Substitutions in a minibinder against a bacterial four helix bundle protein

The target is a bacterial four helix bundle protein: MPESVENLRIWQEGMQLAKDIYRASSSWPKEEVYGLTTQVRRAVVSIPANLAEGVGRGTAAELSRYSRIALGSAYELGTLLRLARDFGYLAHANFEELNVRVSSLAKQISAFISYQEGRK

The starting binder, our first reference, is: MTYDEQFEDLALQLAAAVKERISAEGTLESMAEVGDDDGDLIDELQRRAQAAIEEYADLEDQVLELEAAA

Backbone model:
């Protein structure tokens, strides 16, 4: 694989979002360590992980397949962040900032999928 | 390494562990779909997936330790 996934903007943004969500969730109640906190962290990490897997598989079809899984993780993440806000773990302003980024990332992944499917 | 740098490094390792698990499990799924029954490869992929699960759990513990120290 000559081109690294590290040059892919949606991967870079997914990694930065993961770092920021780990930091944001570090103060959530300890009762959530194996609950909502784990679910949020797993969802956000799955975004760049699936993009990287798709790149590693080496075909446009596989890249599209794994990018669709990453998109699903982005939608799951959006739902989980809303729960965190509703439970009072995530301040409204922090939720709005993260939600804008998750929504933007989802749109970019969707556009990336459309591009890959057009290359078939 | 600063606290921020340690945390960012762990996030990278967490993503890598998830990718390794996805890679092994995805290959096992593809093999099952086409009836590929190469037992040595199946055993290796199962070992790789399990190792990635354990690495992720270890990294999660390291995150909790880093958070507790802050």
């Amino acid at each position: 694989m000559p081109e690294s996934v590290e040059n892919l903007r949606i991967w870079q943004e997914g990694m930065q979002l993961a770092k920021d969500i780990y930091r944001a969730s570090s103060s959530w109640p300890k009762e959530e360590v194996y609950g909502l906190t784990t679910q949020v962290r797993r969802a956000v990490v799955s975004i760049p992980a699936n993009l990287a897997e798709g790149v590693g598989r080496g075909t446009a079809a596989e890249l599209s397949r794994y990018s669709r899984i990453a998109l699903g993780s982005a939608y799951e993440l959006g739902t989980l962040l809303r729960l965190a806000r509703d439970f009072g773990y995530l301040a409204h302003a922090n939720f709005e900032e993260l939600n804008v980024r998750v929504s933007s990332l989802a749109k970019q992944i969707s556009a990336f999928i459309s591009y890959q499917e057009g290359r078939k | 390494m600063t606290y921020d740098e340690q945390f960012e490094d762990l996030a990278l390792q967490l993503a890598a562990a998830v990718k390794e698990r996805i890679s092994a499990e995805g290959t096992l799924e593809s093999m099952a779909e086409v009836g590929d029954d190469d037992g040595d490869l199946i055993d290796e992929l199962q070992r790789r997936a399990q190792a990635a699960i354990e690495e992720y759990a270890d990294l999660e513990d390291q995150v909790l330790e880093l958070e507790a120290a802050a």

All structures and outcomes here are computed predictions, untested by experiment.

What happens if we change binder lysine 19 to phenylalanine and glycine 26 to arginine? The lysine rests against target Ala49, Ala52 and Glu53, forming a salt bridge with the last, while the glycine grazes target Arg57 and Tyr66. The pair is predicted to be neutral, so the reference stays. Phe19 meets target Met1, Pro2, Ala52 and Glu53, and Arg26 lies along target Arg57, Arg65 and Tyr66 while pairing with Glu62. These gains may be offset by the lost salt bridge and repulsion from Arg65.

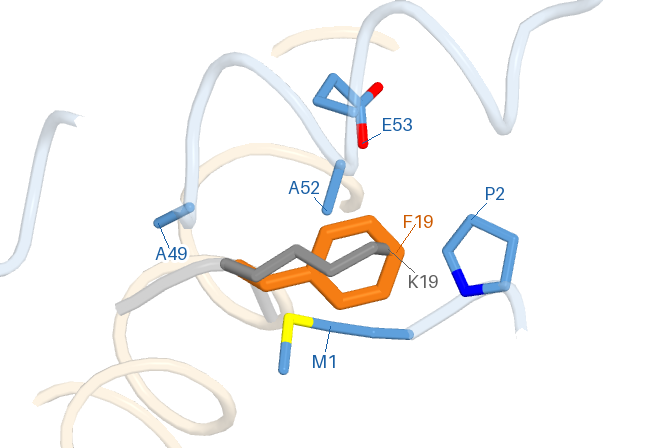
Binder lysine 19 (gray) to phenylalanine (orange), with target Met1, Pro2, Ala49, Ala52 and Glu53 in blue. Here and below, any dashes link polar atoms that lie close in one sampled model; the text goes by what most predictions agree on, which may be fewer bonds.

How about the same lysine 19 to histidine, along with leucine 64 to lysine, where the binder's second helix touches target Val33? Predicted binding is weaker, and the candidate is set aside. It has no reliable placement on the target, so we cannot tell whether the cost lies in replacing a salt bridge, a hydrophobic contact or both.

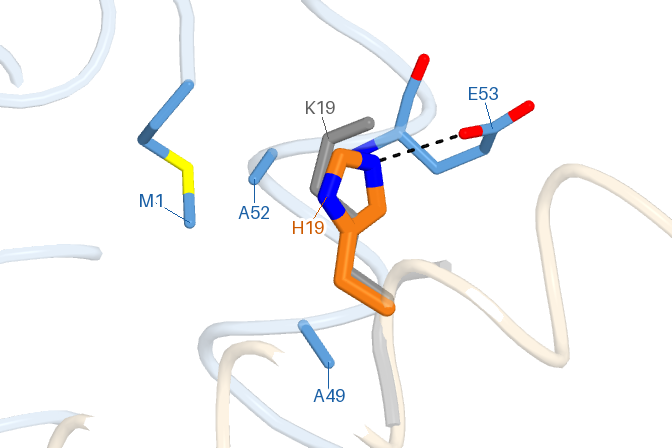
Binder lysine 19 to histidine, near target Met1, Ala49, Ala52 and Glu53.

Binder Ser23 hydrogen bonds to target Glu53 and shares a backbone hydrogen bond with target Arg57, so what does serine 23 to arginine do? It is expected to reduce affinity and is not kept. The binding geometry is uncertain, but a long, positive side chain may sit poorly beside Arg57, even with Glu53 nearby.

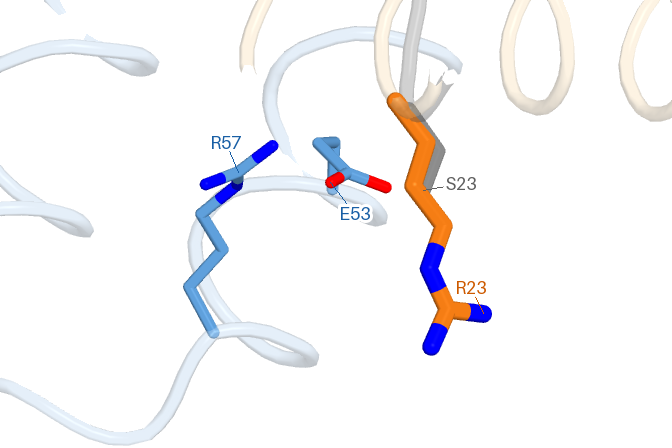
Binder serine 23 to arginine, beside target Glu53 and Arg57.

What about alanine 15 to glutamate, which puts a charge where the binder's methyl group touches target Met15? The modelled interaction gets much stronger, and this candidate becomes the reference. Glu15 hydrogen bonds to target Trp11 and fits against that residue, Met15, Pro48 and Ala49. Its methylenes probably cover nonpolar surface while its carboxylate reaches the indole NH. Elsewhere, binder Phe7 gains contact with target Lys19, and binder Ile22 with target Ala49 and Asn50.

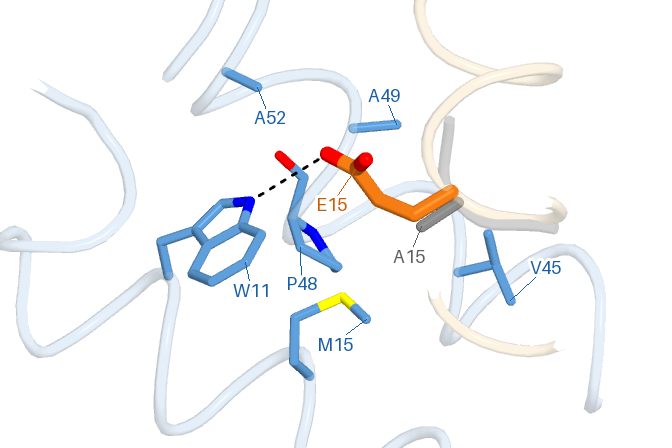
Binder alanine 15 to glutamate, among target Trp11, Met15, Pro48 and Ala49.

How does the binder respond to changing leucine 14 to alanine, shortening a side chain that leans on target Tyr22? The substitution is predicted to be strongly deleterious, so Leu14 stays. No dependable bound arrangement emerges, plausibly because a methyl group cannot cover the aromatic ring as leucine does.

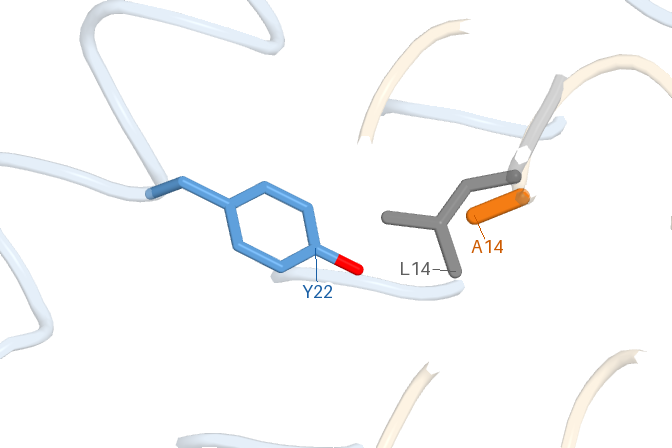
Binder leucine 14 to alanine, overlaid on the reference pose beside target Tyr22.

And valine 18 to alanine, shortening a binder side chain that sits against target Val45 and Ala49? This is predicted to boost binding and is carried forward. Binder Ala18 only brushes those residues, while binder Tyr56, on the second helix, now reaches Val45. Removing the branched side chain may let the surrounding surfaces settle together.

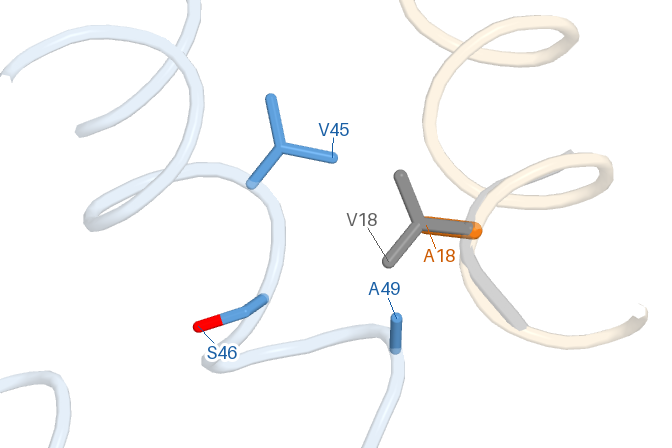
Binder valine 18 to alanine, facing target Val45, Ser46 and Ala49.

What follows from changing glutamate 15 to aspartate, where the binder hydrogen bonds to target Trp11 and touches Met15, Pro48 and Ala49? Predicted binding is far weaker, and the glutamate is retained. The new contacts cannot be read with confidence. Since the charge is unchanged, reach is the likely issue: aspartate is one methylene shorter and may miss Trp11.

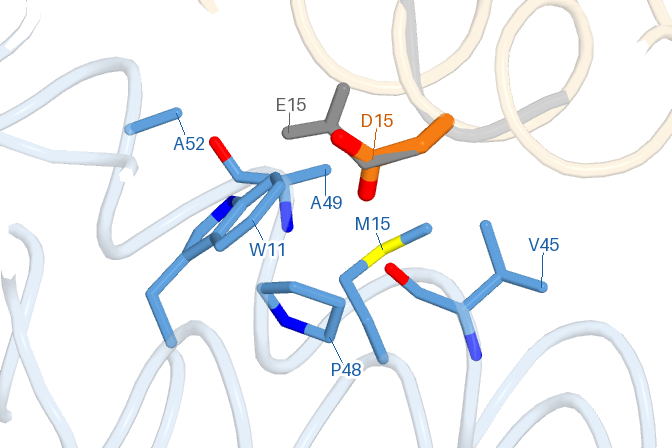
Binder glutamate 15 to aspartate, overlaid on the reference pose near target Trp11, Met15, Pro48 and Ala49.

What if we combine phenylalanine 7 to leucine with alanine 11 to leucine, a helical turn apart on the binder? The phenylalanine touches target Lys19 and Tyr22, and the alanine only target Lys19. Together they are expected to enhance affinity, and both enter the reference. Leu7 keeps the Tyr22 contact, while Leu11 spans target Ala18, Lys19 and Tyr22. Binder Leu12 also picks up target Met15, although binder Lys19 loses target Ala49. Nonpolar bulk seems better distributed around Tyr22, but neither substitution can be credited alone.

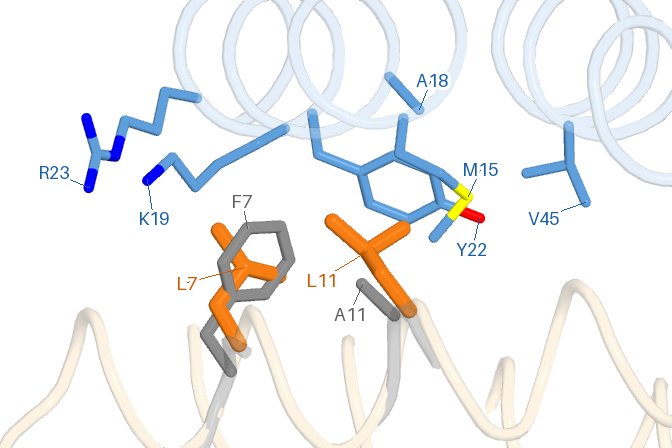
Binder phenylalanine 7 to leucine and alanine 11 to leucine, with target Met15, Ala18, Lys19 and Tyr22.

With binder Leu7 now against target Tyr22, what comes of leucine 7 to glutamine? The modelled interaction is about the same, and the leucine remains. Gln7 trades the ring contact for a hydrogen bond to target Arg23, suggesting that either kind of interaction serves here.

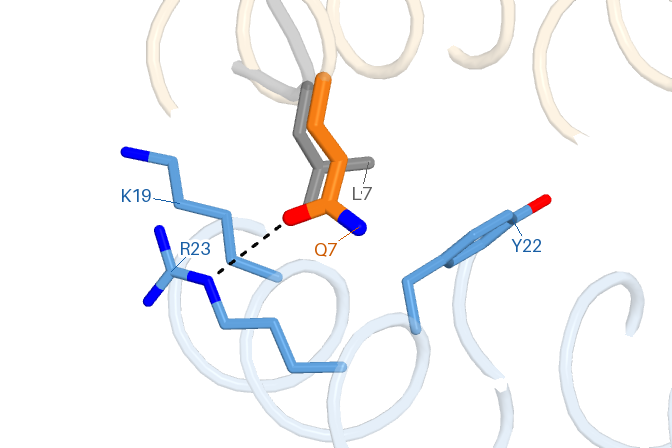
Binder leucine 7 to glutamine, near target Lys19, Tyr22 and Arg23.

Would serine 23 to glutamine make a difference where the binder hydrogen bonds to target Glu53 and Arg57? It is predicted to be neutral and is not adopted. Gln23 preserves both bonds and also rests against Glu53, an extra contact that apparently adds little.

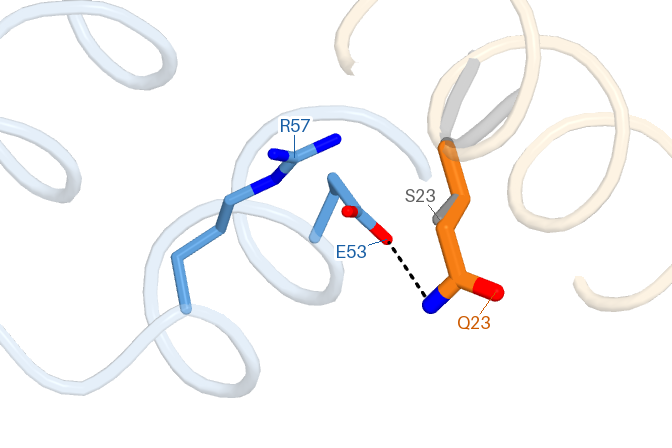
Binder serine 23 to glutamine, beside target Glu53 and Arg57.

How does a candidate fare with lysine 19 to tryptophan and isoleucine 22 to glutamine? The binder's lysine touches target Ala52 and pairs with Glu53, while its isoleucine nestles among target Ala49, Asn50, Glu53 and Tyr66. The combination is predicted to diminish binding sharply and is dropped. With no trustworthy complex to inspect, a bulky indole, a lost salt bridge and a polar amide in a close-packed spot are all possible causes.

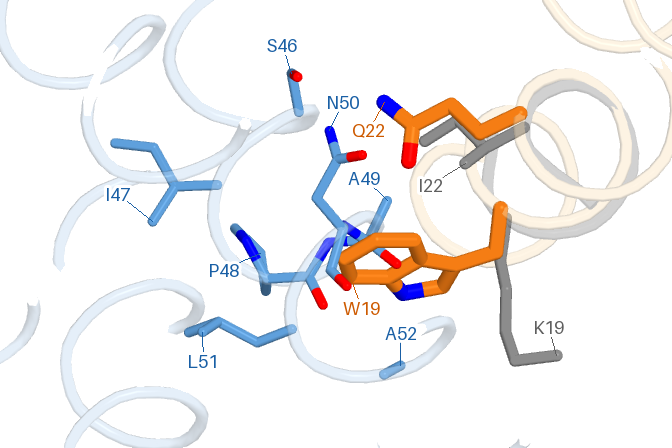
Binder lysine 19 to tryptophan and isoleucine 22 to glutamine, overlaid on the reference pose along target Ser46 to Ala52.

What of serine 23 to threonine, adding a methyl group to the binder residue that bonds with target Glu53 and Arg57? Expected affinity is essentially unchanged, so serine stays. Thr23 keeps both hydrogen bonds and presses against Glu53, while binder Ser30 loses a hydrogen bond to target Arg65. The gain and loss may cancel.

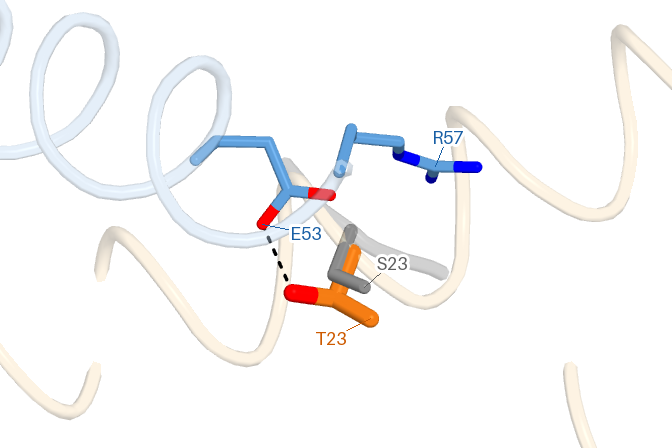
Binder serine 23 to threonine, with target Glu53 and Arg57.

Binder Lys19 contacts target Ala52 and Glu53, and binder Val63 touches target Tyr22, so what do lysine 19 to tyrosine and valine 63 to tyrosine do together? The modelled interaction gets much weaker, and neither is kept. The binder's position is unresolved. Crowding around Tyr22 is plausible, since an aromatic at position 19 is tolerated in the first candidate, but the two effects cannot be separated.

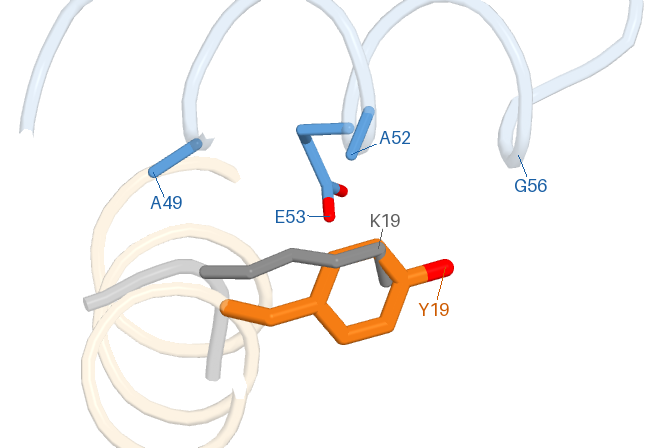
Binder lysine 19 to tyrosine, overlaid on the reference pose near target Ala49, Ala52, Glu53 and Gly56.

What is the effect of glutamate 8 to tyrosine, replacing a binder residue that lies against target Lys19 and forms a salt bridge with it? The substitution is expected to reduce affinity greatly, leaving the reference as it is. Tyr8 contacts target Met15 instead. The charge pair probably helps hold the helix in register, a role the ring does not appear to fill.

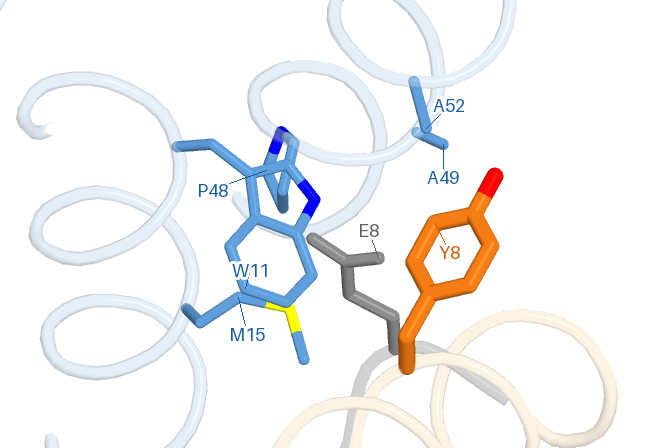
Binder glutamate 8 to tyrosine, with the reference binder overlaid on the new pose near target Trp11, Met15, Pro48, Ala49 and Ala52.

How about leucine 11 to phenylalanine, where the binder covers target Ala18, Lys19 and Tyr22? This is predicted to be deleterious, and Leu11 is retained. Phe11 keeps those partners and adds target Met15, but binder Leu7, Leu12 and Glu15 lose their packing against target Tyr22, Met15 and Trp11, respectively. The larger ring seems to prop its neighbors away from the surface.

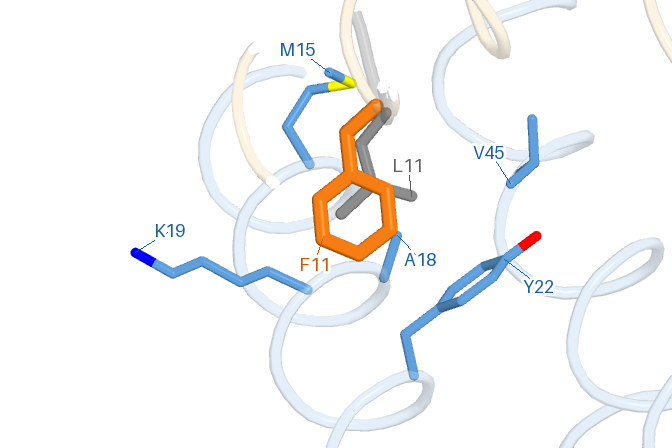
Binder leucine 11 to phenylalanine, among target Met15, Ala18, Lys19, Tyr22 and Val45.

What results from alanine 18 to threonine together with glutamate 60 to lysine? The binder's alanine skims target Val45 and Ala49, and its glutamate forms a salt bridge with target Arg42. Predicted binding is much weaker, and the candidate is discarded. It finds no well-defined position on the target. Threonine restores a valine-like branch, and lysine turns attraction to Arg42 into likely repulsion, so either could contribute.

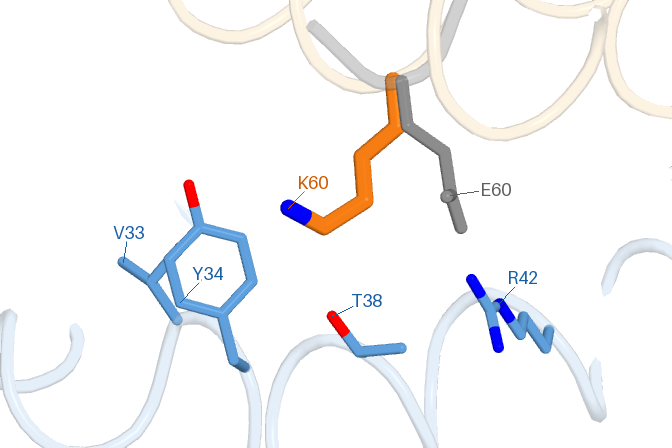
Binder glutamate 60 to lysine, overlaid on the reference pose near target Val33, Tyr34, Thr38 and Arg42.

The best candidate overall carries phenylalanine 7 to leucine, alanine 11 to leucine, alanine 15 to glutamate and valine 18 to alanine. Its interface is confidently modelled, and its predicted binding is far stronger than that of the starting binder.

Its sequence is: MTYDEQLEDLLLQLEAAAKERISAEGTLESMAEVGDDDGDLIDELQRRAQAAIEEYADLEDQVLELEAAA

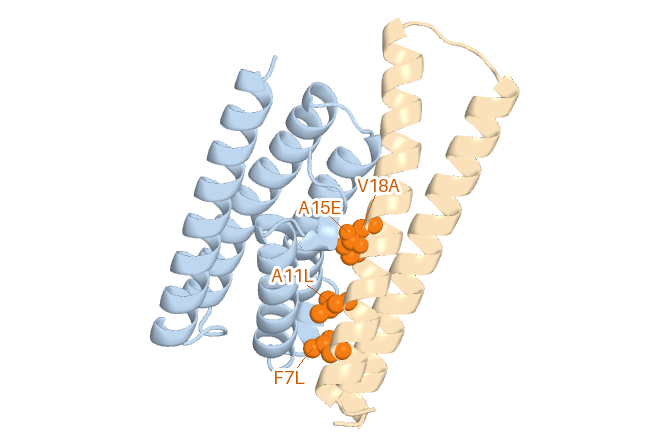
The whole final complex, with the target pale blue, the binder pale orange and side chains that differ from the start as orange spheres.

Against this target, the predictions favor a first helix with glutamate at position 15, long enough to hydrogen bond to target Trp11, and leucines at 11 and 14 against target Tyr22. They prefer a small residue at 18, opposite target Val45 and Ala49, and glutamate at 8 to pair with target Lys19. Binder position 7 accepts leucine or glutamine, and position 23 accepts the uncharged hydrogen bonding residues serine, threonine and glutamine.

The favored design also keeps salt bridges from binder Lys19 and Glu60 to target Glu53 and Arg42, respectively, and aliphatic side chains at binder positions 22, 63 and 64, though these are tested only in paired substitutions. The predictions argue against shortening binder Leu14 or Glu15, placing arginine at 23, and introducing aromatic rings at 8 or 11, where a new contact comes at the expense of existing ones.